User: How can a nanobody grip a patch of strands made largely of small and aliphatic side chains, mixed with polar and charged ones? My target is a DUF2442 domain-containing protein from Pseudomonadota.

Target: MPSQTATQENSAAGVIPAAPWRIQAVTVLPDFKLAVSFRDGTAGIVDCSRILSSDNPGIYTPLASQDFFNQVSVELGVLTWPNGADLDPGWLHEELSREKQWSVPF

Starting nanobody: DVQLVESGGGLVQAGGSLRLSCAASGFTFSEASMYWGRQAPGKGREWVSGIIVEVNATAYASSVKGRFTISRDNAKNTLYLQMNNLKPEDTALYYCARRKGPYGLSDEDFYWGQGTQVTVSS

Backbone model:
Amino acid sequence: MPSQTATQENSAAGVIPAAPWRIQAVTVLPDFKLAVSFRDGTAGIVDCSRILSSDNPGIYTPLASQDFFNQVSVELGVLTWPNGADLDPGWLHEELSREKQWSVPF
Amino acid sequence: DVQLVESGGGLVQAGGSLRLSCAASGFTFSEASMYWGRQAPGKGREWVSGIIVEVNATAYASSVKGRFTISRDNAKNTLYLQMNNLKPEDTALYYCARRKGPYGLSDEDFYWGQGTQVTVSS
Repeated sequence: MPSQTATQENSAAGVIPAAPWRIQAVTVLPDFKLAVSFRDGTAGIVDCSRILSSDNPGIYTPLASQDFFNQVSVELGVLTWPNGADLDPGWLHEELSREKQWSVPF
Repeated sequence: DVQLVESGGGLVQAGGSLRLSCAASGFTFSEASMYWGRQAPGKGREWVSGIIVEVNATAYASSVKGRFTISRDNAKNTLYLQMNNLKPEDTALYYCARRKGPYGLSDEDFYWGQGTQVTVSS
């Protein structure tokens, strides 16, 4: 389930944590998809296209705009959009460890 | 300098097949994510397929999935697009592309080749 993650990052400045679910990189793909890699080498495709048919997705509503969706970034290991929306990296890691593509249930 | 040269286009009847090639130079080909895009008459350029090295995966636009197959030969620095069951709607100028960075999907976010014309007659 997508959720807004509290931003209590587990790192102090100058420390490199070994958390396997920290996201290393994101690449925006067409059709509301993201290629995501984690620090532990796990990688896969997160399909966000359900946002286009979601009823009242709250903070995620702007993601249905391609221009806004493309503004995703990795903030301290977390996929984050300019409005503060994010996706739980532990959940993404869990799902992408099972399947190389996973669809977010908005 | 990045250079991308497409070939293999032509005229084909609906239901037919073509294989496009893209000769690449000026970068480490095996480490680059590579894409095919196309531009039909009266439309903007749209992506078709990609090899995304960061996730070791291929991706396809929904309109071509199951009919087109992207592949690469790193020894020859060549990207391929096998196009099967072609439809008149596939008529377009097909471009090979290398992505510049992980964000943005506009023309300026890619290095583009000159394109090869594919025309599908009914």

Reply: It has to cover nonpolar surface without burying unpaired polar groups. The structures and binding outcomes here are all computed rather than measured. Numbering is sequential along each chain, with no antibody scheme.

User: Does L105V in CDR3 improve binding to the target?

Reply: No, it makes predicted binding worse. L105 rests on target P30. Valine is shorter, but the mutant has no reliable placement, so the cause is unclear. The parent sequence, meaning the best so far, stays unchanged.

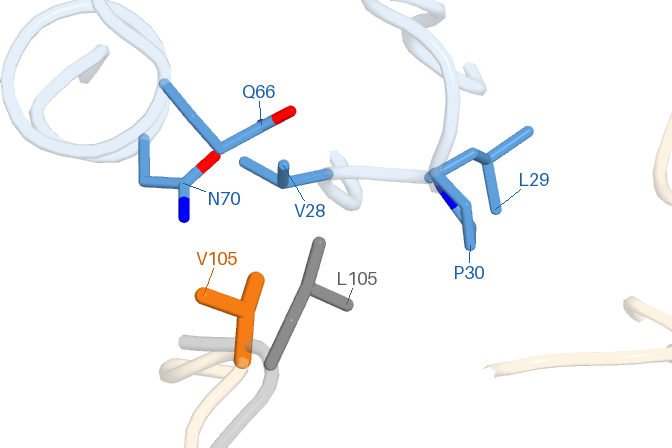
L105V overlaid on the parent pose, with the old side chain gray, the new one orange, and target V28, L29, P30, Q66 and N70 blue. These views use one predicted model apiece and draw its polar contacts as dashes; some don't hold up in repeat predictions, and the text doesn't count them.

User: I'm worried V55N with L105F might wreck binding. Should I be?

Reply: Yes, binding is predicted to worsen. V55 in CDR2 covers target A35, A43 and G44. A polar amide may suit that patch poorly, or phenylalanine may crowd target P30, but the mutant's pose is uncertain.

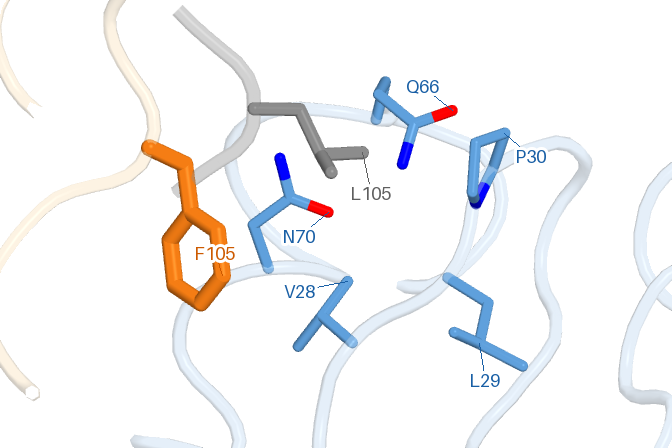
L105F overlaid on the parent pose near target L29 and P30.

User: What happens to binding when the binder carries R99E?

Reply: It probably deteriorates. R99 in CDR3 lies against target T27 and hydrogen-bonds to the target V28 backbone. Glutamate's side chain cannot donate such a bond, a plausible cause, though no dependable pose confirms it.

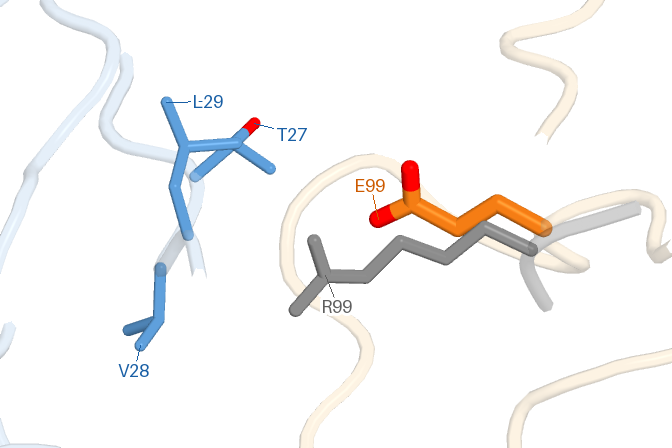
R99E overlaid on the parent pose beside target T27, V28 and L29.

User: Would V55M be a gain or a loss?

Reply: A predicted loss. Long, flexible methionine may fit target A35, A43 and G44 less well than compact valine, but its contacts are unresolved.

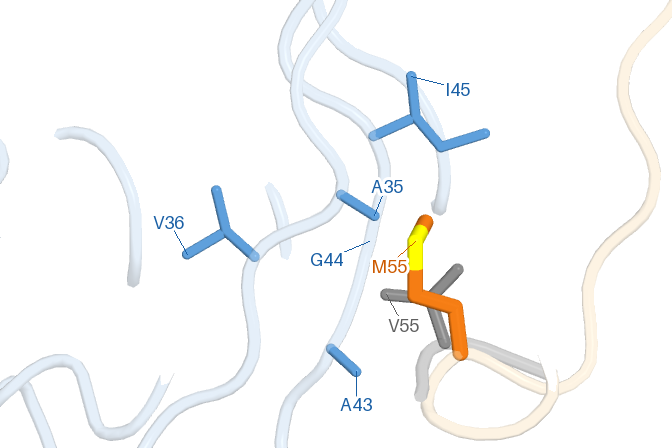
V55M overlaid on the parent pose near target A35, A43 and G44.

User: Does V55A with R99N improve binding?

Reply: No, modelled binding gets worse. Both side chains shrink, so they may fall short of the target's A35 patch and V28 backbone, respectively. The pose is uncertain, and neither mutation can be singled out.

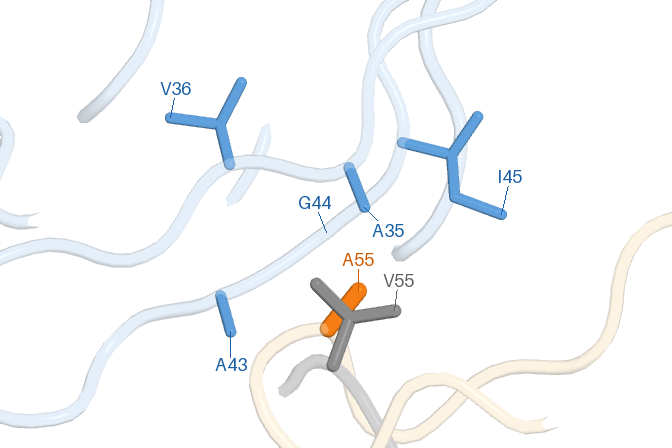
V55A beside target A35, A43 and G44.

User: Should I worry about P102D with Y103N in CDR3?

Reply: No, the pair is predicted to enhance binding and enters the parent sequence. P102 lies against target T27 and shares a backbone hydrogen bond with target V28, while Y103 contacts target V26. Afterwards, D102 only grazes T27 and N103 has no stable partner. These diminished contacts don't explain the gain.

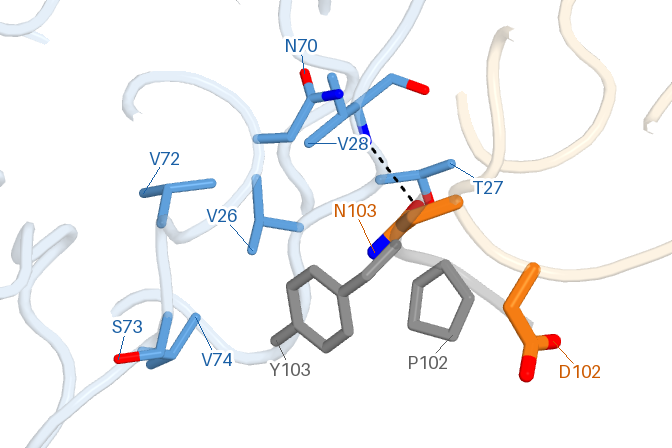
P102D and Y103N near target V26, T27 and V28.

User: What happens when this new parent sequence carries L105V?

Reply: Binding probably improves greatly, and V105 is kept. Leucine touches target L29 and P30, whereas valine also meets target V28 and Q66. Binder I52 and A59 gain contact with target I45, and Y60 gains a backbone hydrogen bond to target Q101, though V55 loses one to target K100.

The smaller side chain may let the whole face settle better. Since the same mutation hurts the starting design, its benefit appears to depend on the changes at 102 and 103.

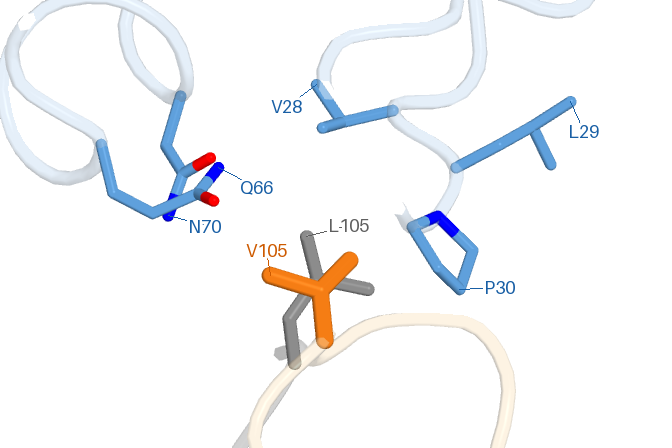
L105V among target V28, L29, P30 and Q66.

User: Would R99P be a gain or a loss?

Reply: A large predicted loss. The hydrogen bond to target V28 disappears, and proline, which has no donor, finds no lasting contact. The binder shifts: its Y35 moves from target P30 to L29, V55 moves from target A35 to I45, and I52 loses I45. Arginine may help hold the alignment.

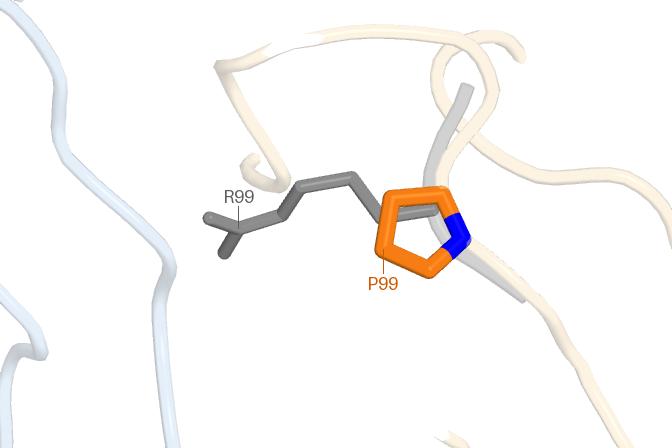
R99P with the old binder overlaid on the new pose and no target residue close enough to draw.

User: Does R99L with V105T improve binding?

Reply: No, predicted binding is far worse. Leucine cannot replace arginine's bond to target V28. T105 keeps target V28 and Q66 but loses L29 and P30, and binder K65 loses its salt bridge with target E99. Either mutation could contribute.

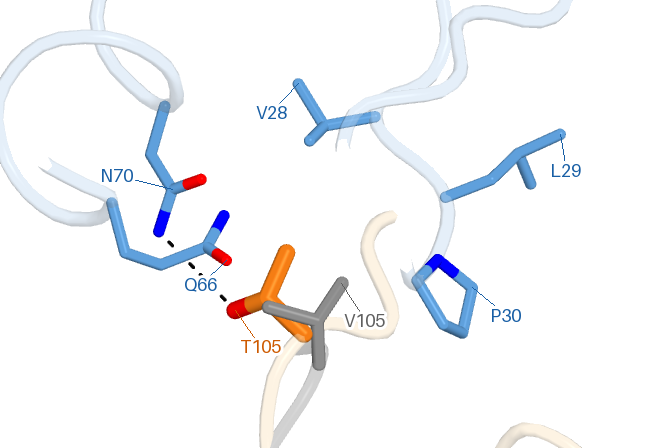
V105T near target V28, L29, P30 and Q66.

User: I'm worried about Y35I with I52V. Should I be?

Reply: Yes, binding is expected to weaken. Y35 in CDR1 leans on target P30, while isoleucine there makes no consistent contact. In CDR2, I52 spans target L29 and I45, but valine reaches only L29. R99 also loses its hydrogen bond, and V105 loses target P30 and Q66. The smaller pair probably leaves nonpolar surface uncovered.

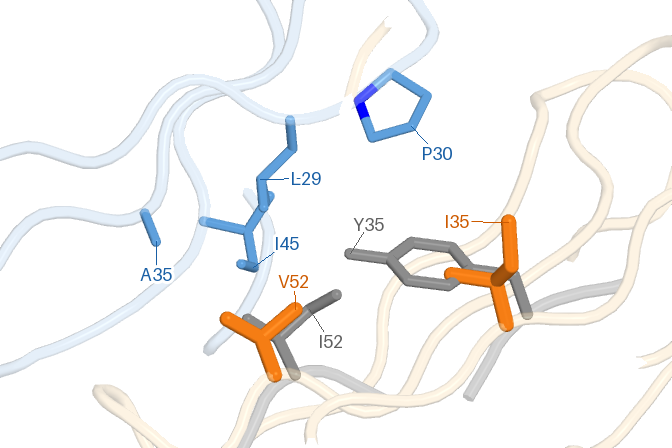
Y35I and I52V near target L29, P30 and I45.

User: What happens with V55M in the current parent sequence?

Reply: Binding probably deteriorates sharply. Of valine's target partners, A35, A43 and G44, methionine retains only A35. Binder Y35 also loses target P30, and I52 and A57 lose target I45. The longer side chain may prop the surfaces apart.

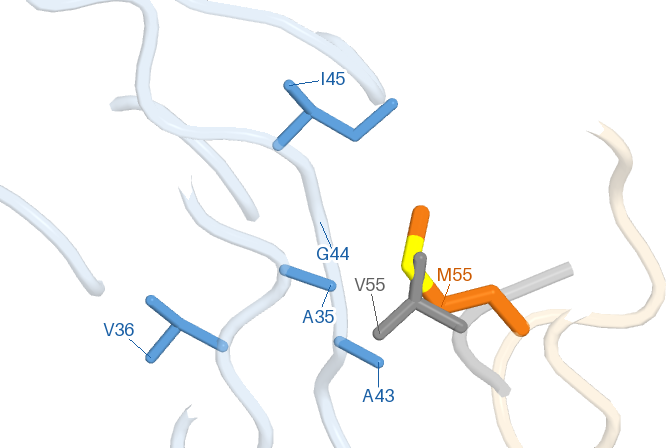
V55M beside target A35, A43, G44 and I45.

User: Would E54Y with V55I be a gain or a loss?

Reply: A large computed loss. E54 only brushes target T27, while V55 sits against small target residues. Added bulk in CDR2 may be hard to accommodate, but with two mutations and no trustworthy pose, that is tentative.

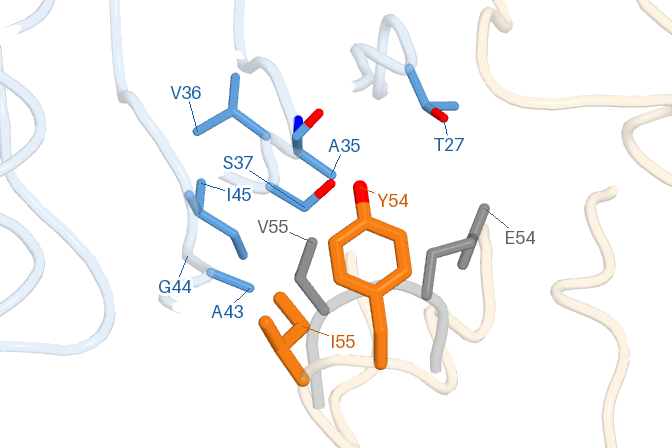
E54Y and V55I near target T27, A35 and A43.

User: Does N56H with A59S in CDR2 improve binding?

Reply: No, it makes predicted binding much worse. Position 56 skims target K100 either way. A59 contacts target K33 and I45, whereas serine meets target L29 in a shifted pose. Binder Y35, I52 and V55 lose target P30, I45 and A35, respectively. A hydroxyl may suit alanine's nonpolar contact poorly, though histidine could also matter.

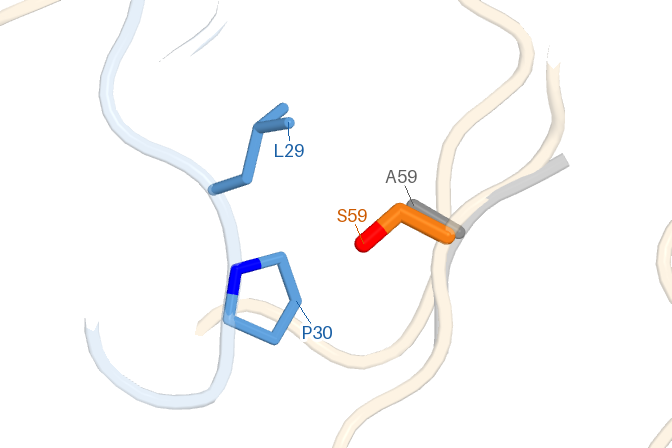
A59S near target L29 and P30, with the old binder overlaid on the new pose.

User: Should I worry that E31D with A57V might wreck binding?

Reply: Yes, binding is predicted to worsen greatly. Binder position 31, in CDR1, has no regular target partner in either form. In CDR2, A57 touches target I45, and valine adds target A43. However, Y35 loses target P30 and I52 loses target I45, so the extra bulk may displace more useful contacts.

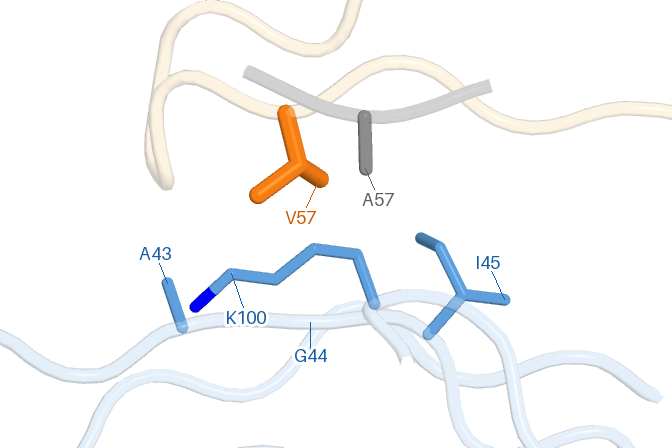
A57V beside target A43, G44 and I45.

User: What happens when the binder carries Y35N and F110Y?

Reply: Binding probably falls steeply. Y35 and CDR3's F110 both press on target P30, and aromatic rings generally pair well with proline. One ring is removed and the other gains a hydroxyl, but the mutant cannot be placed reliably enough to say which matters.

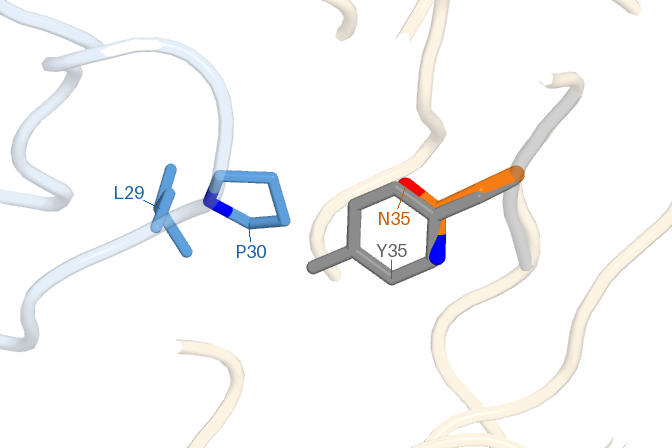
Y35N overlaid on the parent pose near target L29 and P30.

User: Would T58P with V105T be a gain or a loss?

Reply: A predicted gain, and both are kept. Position 58 in CDR2 lightly touches target I45 and Q101 before and after. T105 retains target L29 and P30, gives up V28 and Q66, and hydrogen-bonds to target N70. Binder A57 loses target I45.

Threonine offers valine's shape with a hydroxyl, and proline may stiffen CDR2. Neither earns sole credit, especially as V105T makes different contacts alongside R99L.

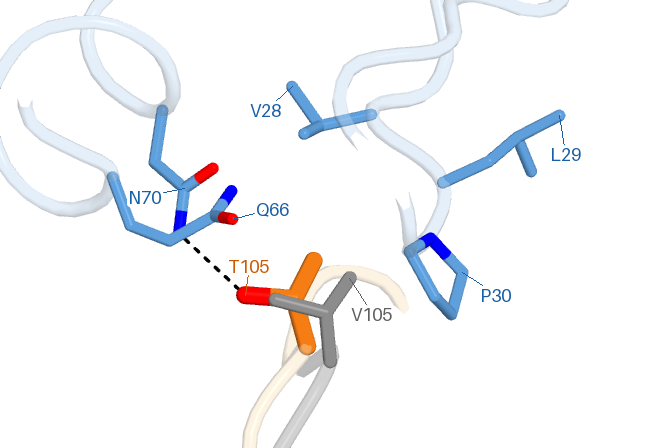
V105T near target L29, P30 and N70.

User: Which design is best overall?

Reply: The one carrying T58P, P102D, Y103N and L105T, which is predicted to bind far better than the start, with a confidently modelled interface.

Final nanobody: DVQLVESGGGLVQAGGSLRLSCAASGFTFSEASMYWGRQAPGKGREWVSGIIVEVNAPAYASSVKGRFTISRDNAKNTLYLQMNNLKPEDTALYYCARRKGDNGTSDEDFYWGQGTQVTVSS

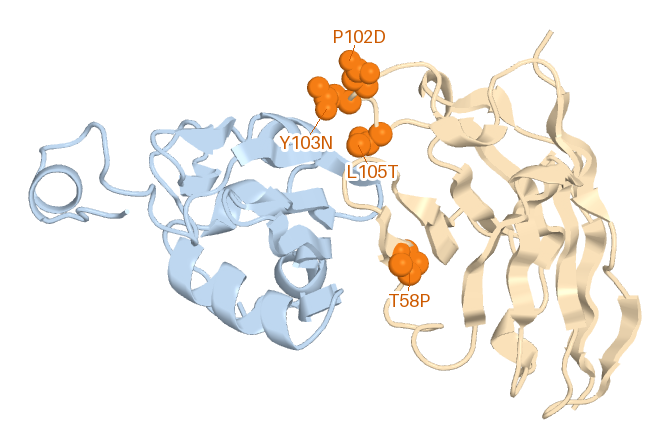
The final complex, with the target pale blue, the binder pale orange and side chains that differ from the start as orange spheres.

User: What does this target want from a binder?

Reply: The predictions favor closely fitted nonpolar contacts. Aromatic binder residues Y35, W47 and F110 gather on target P30, I52 bridges target L29 and I45, and small A59 meets I45. Compact V55 covers target A35, V36 and A43.

Polar links complete the interface: R99 to the target V28 backbone, a backbone hydrogen bond between Y60 and target Q101, and K65 to target E99. With D102 and N103 present, position 105 favors a small branched residue, either valine or, alongside P58, a threonine that reaches target N70.

The predictions argue against replacing R99 or lengthening V55. On the weaker evidence of paired mutations, they also discourage shrinking binder positions 35 and 52, enlarging 57 or making 59 polar.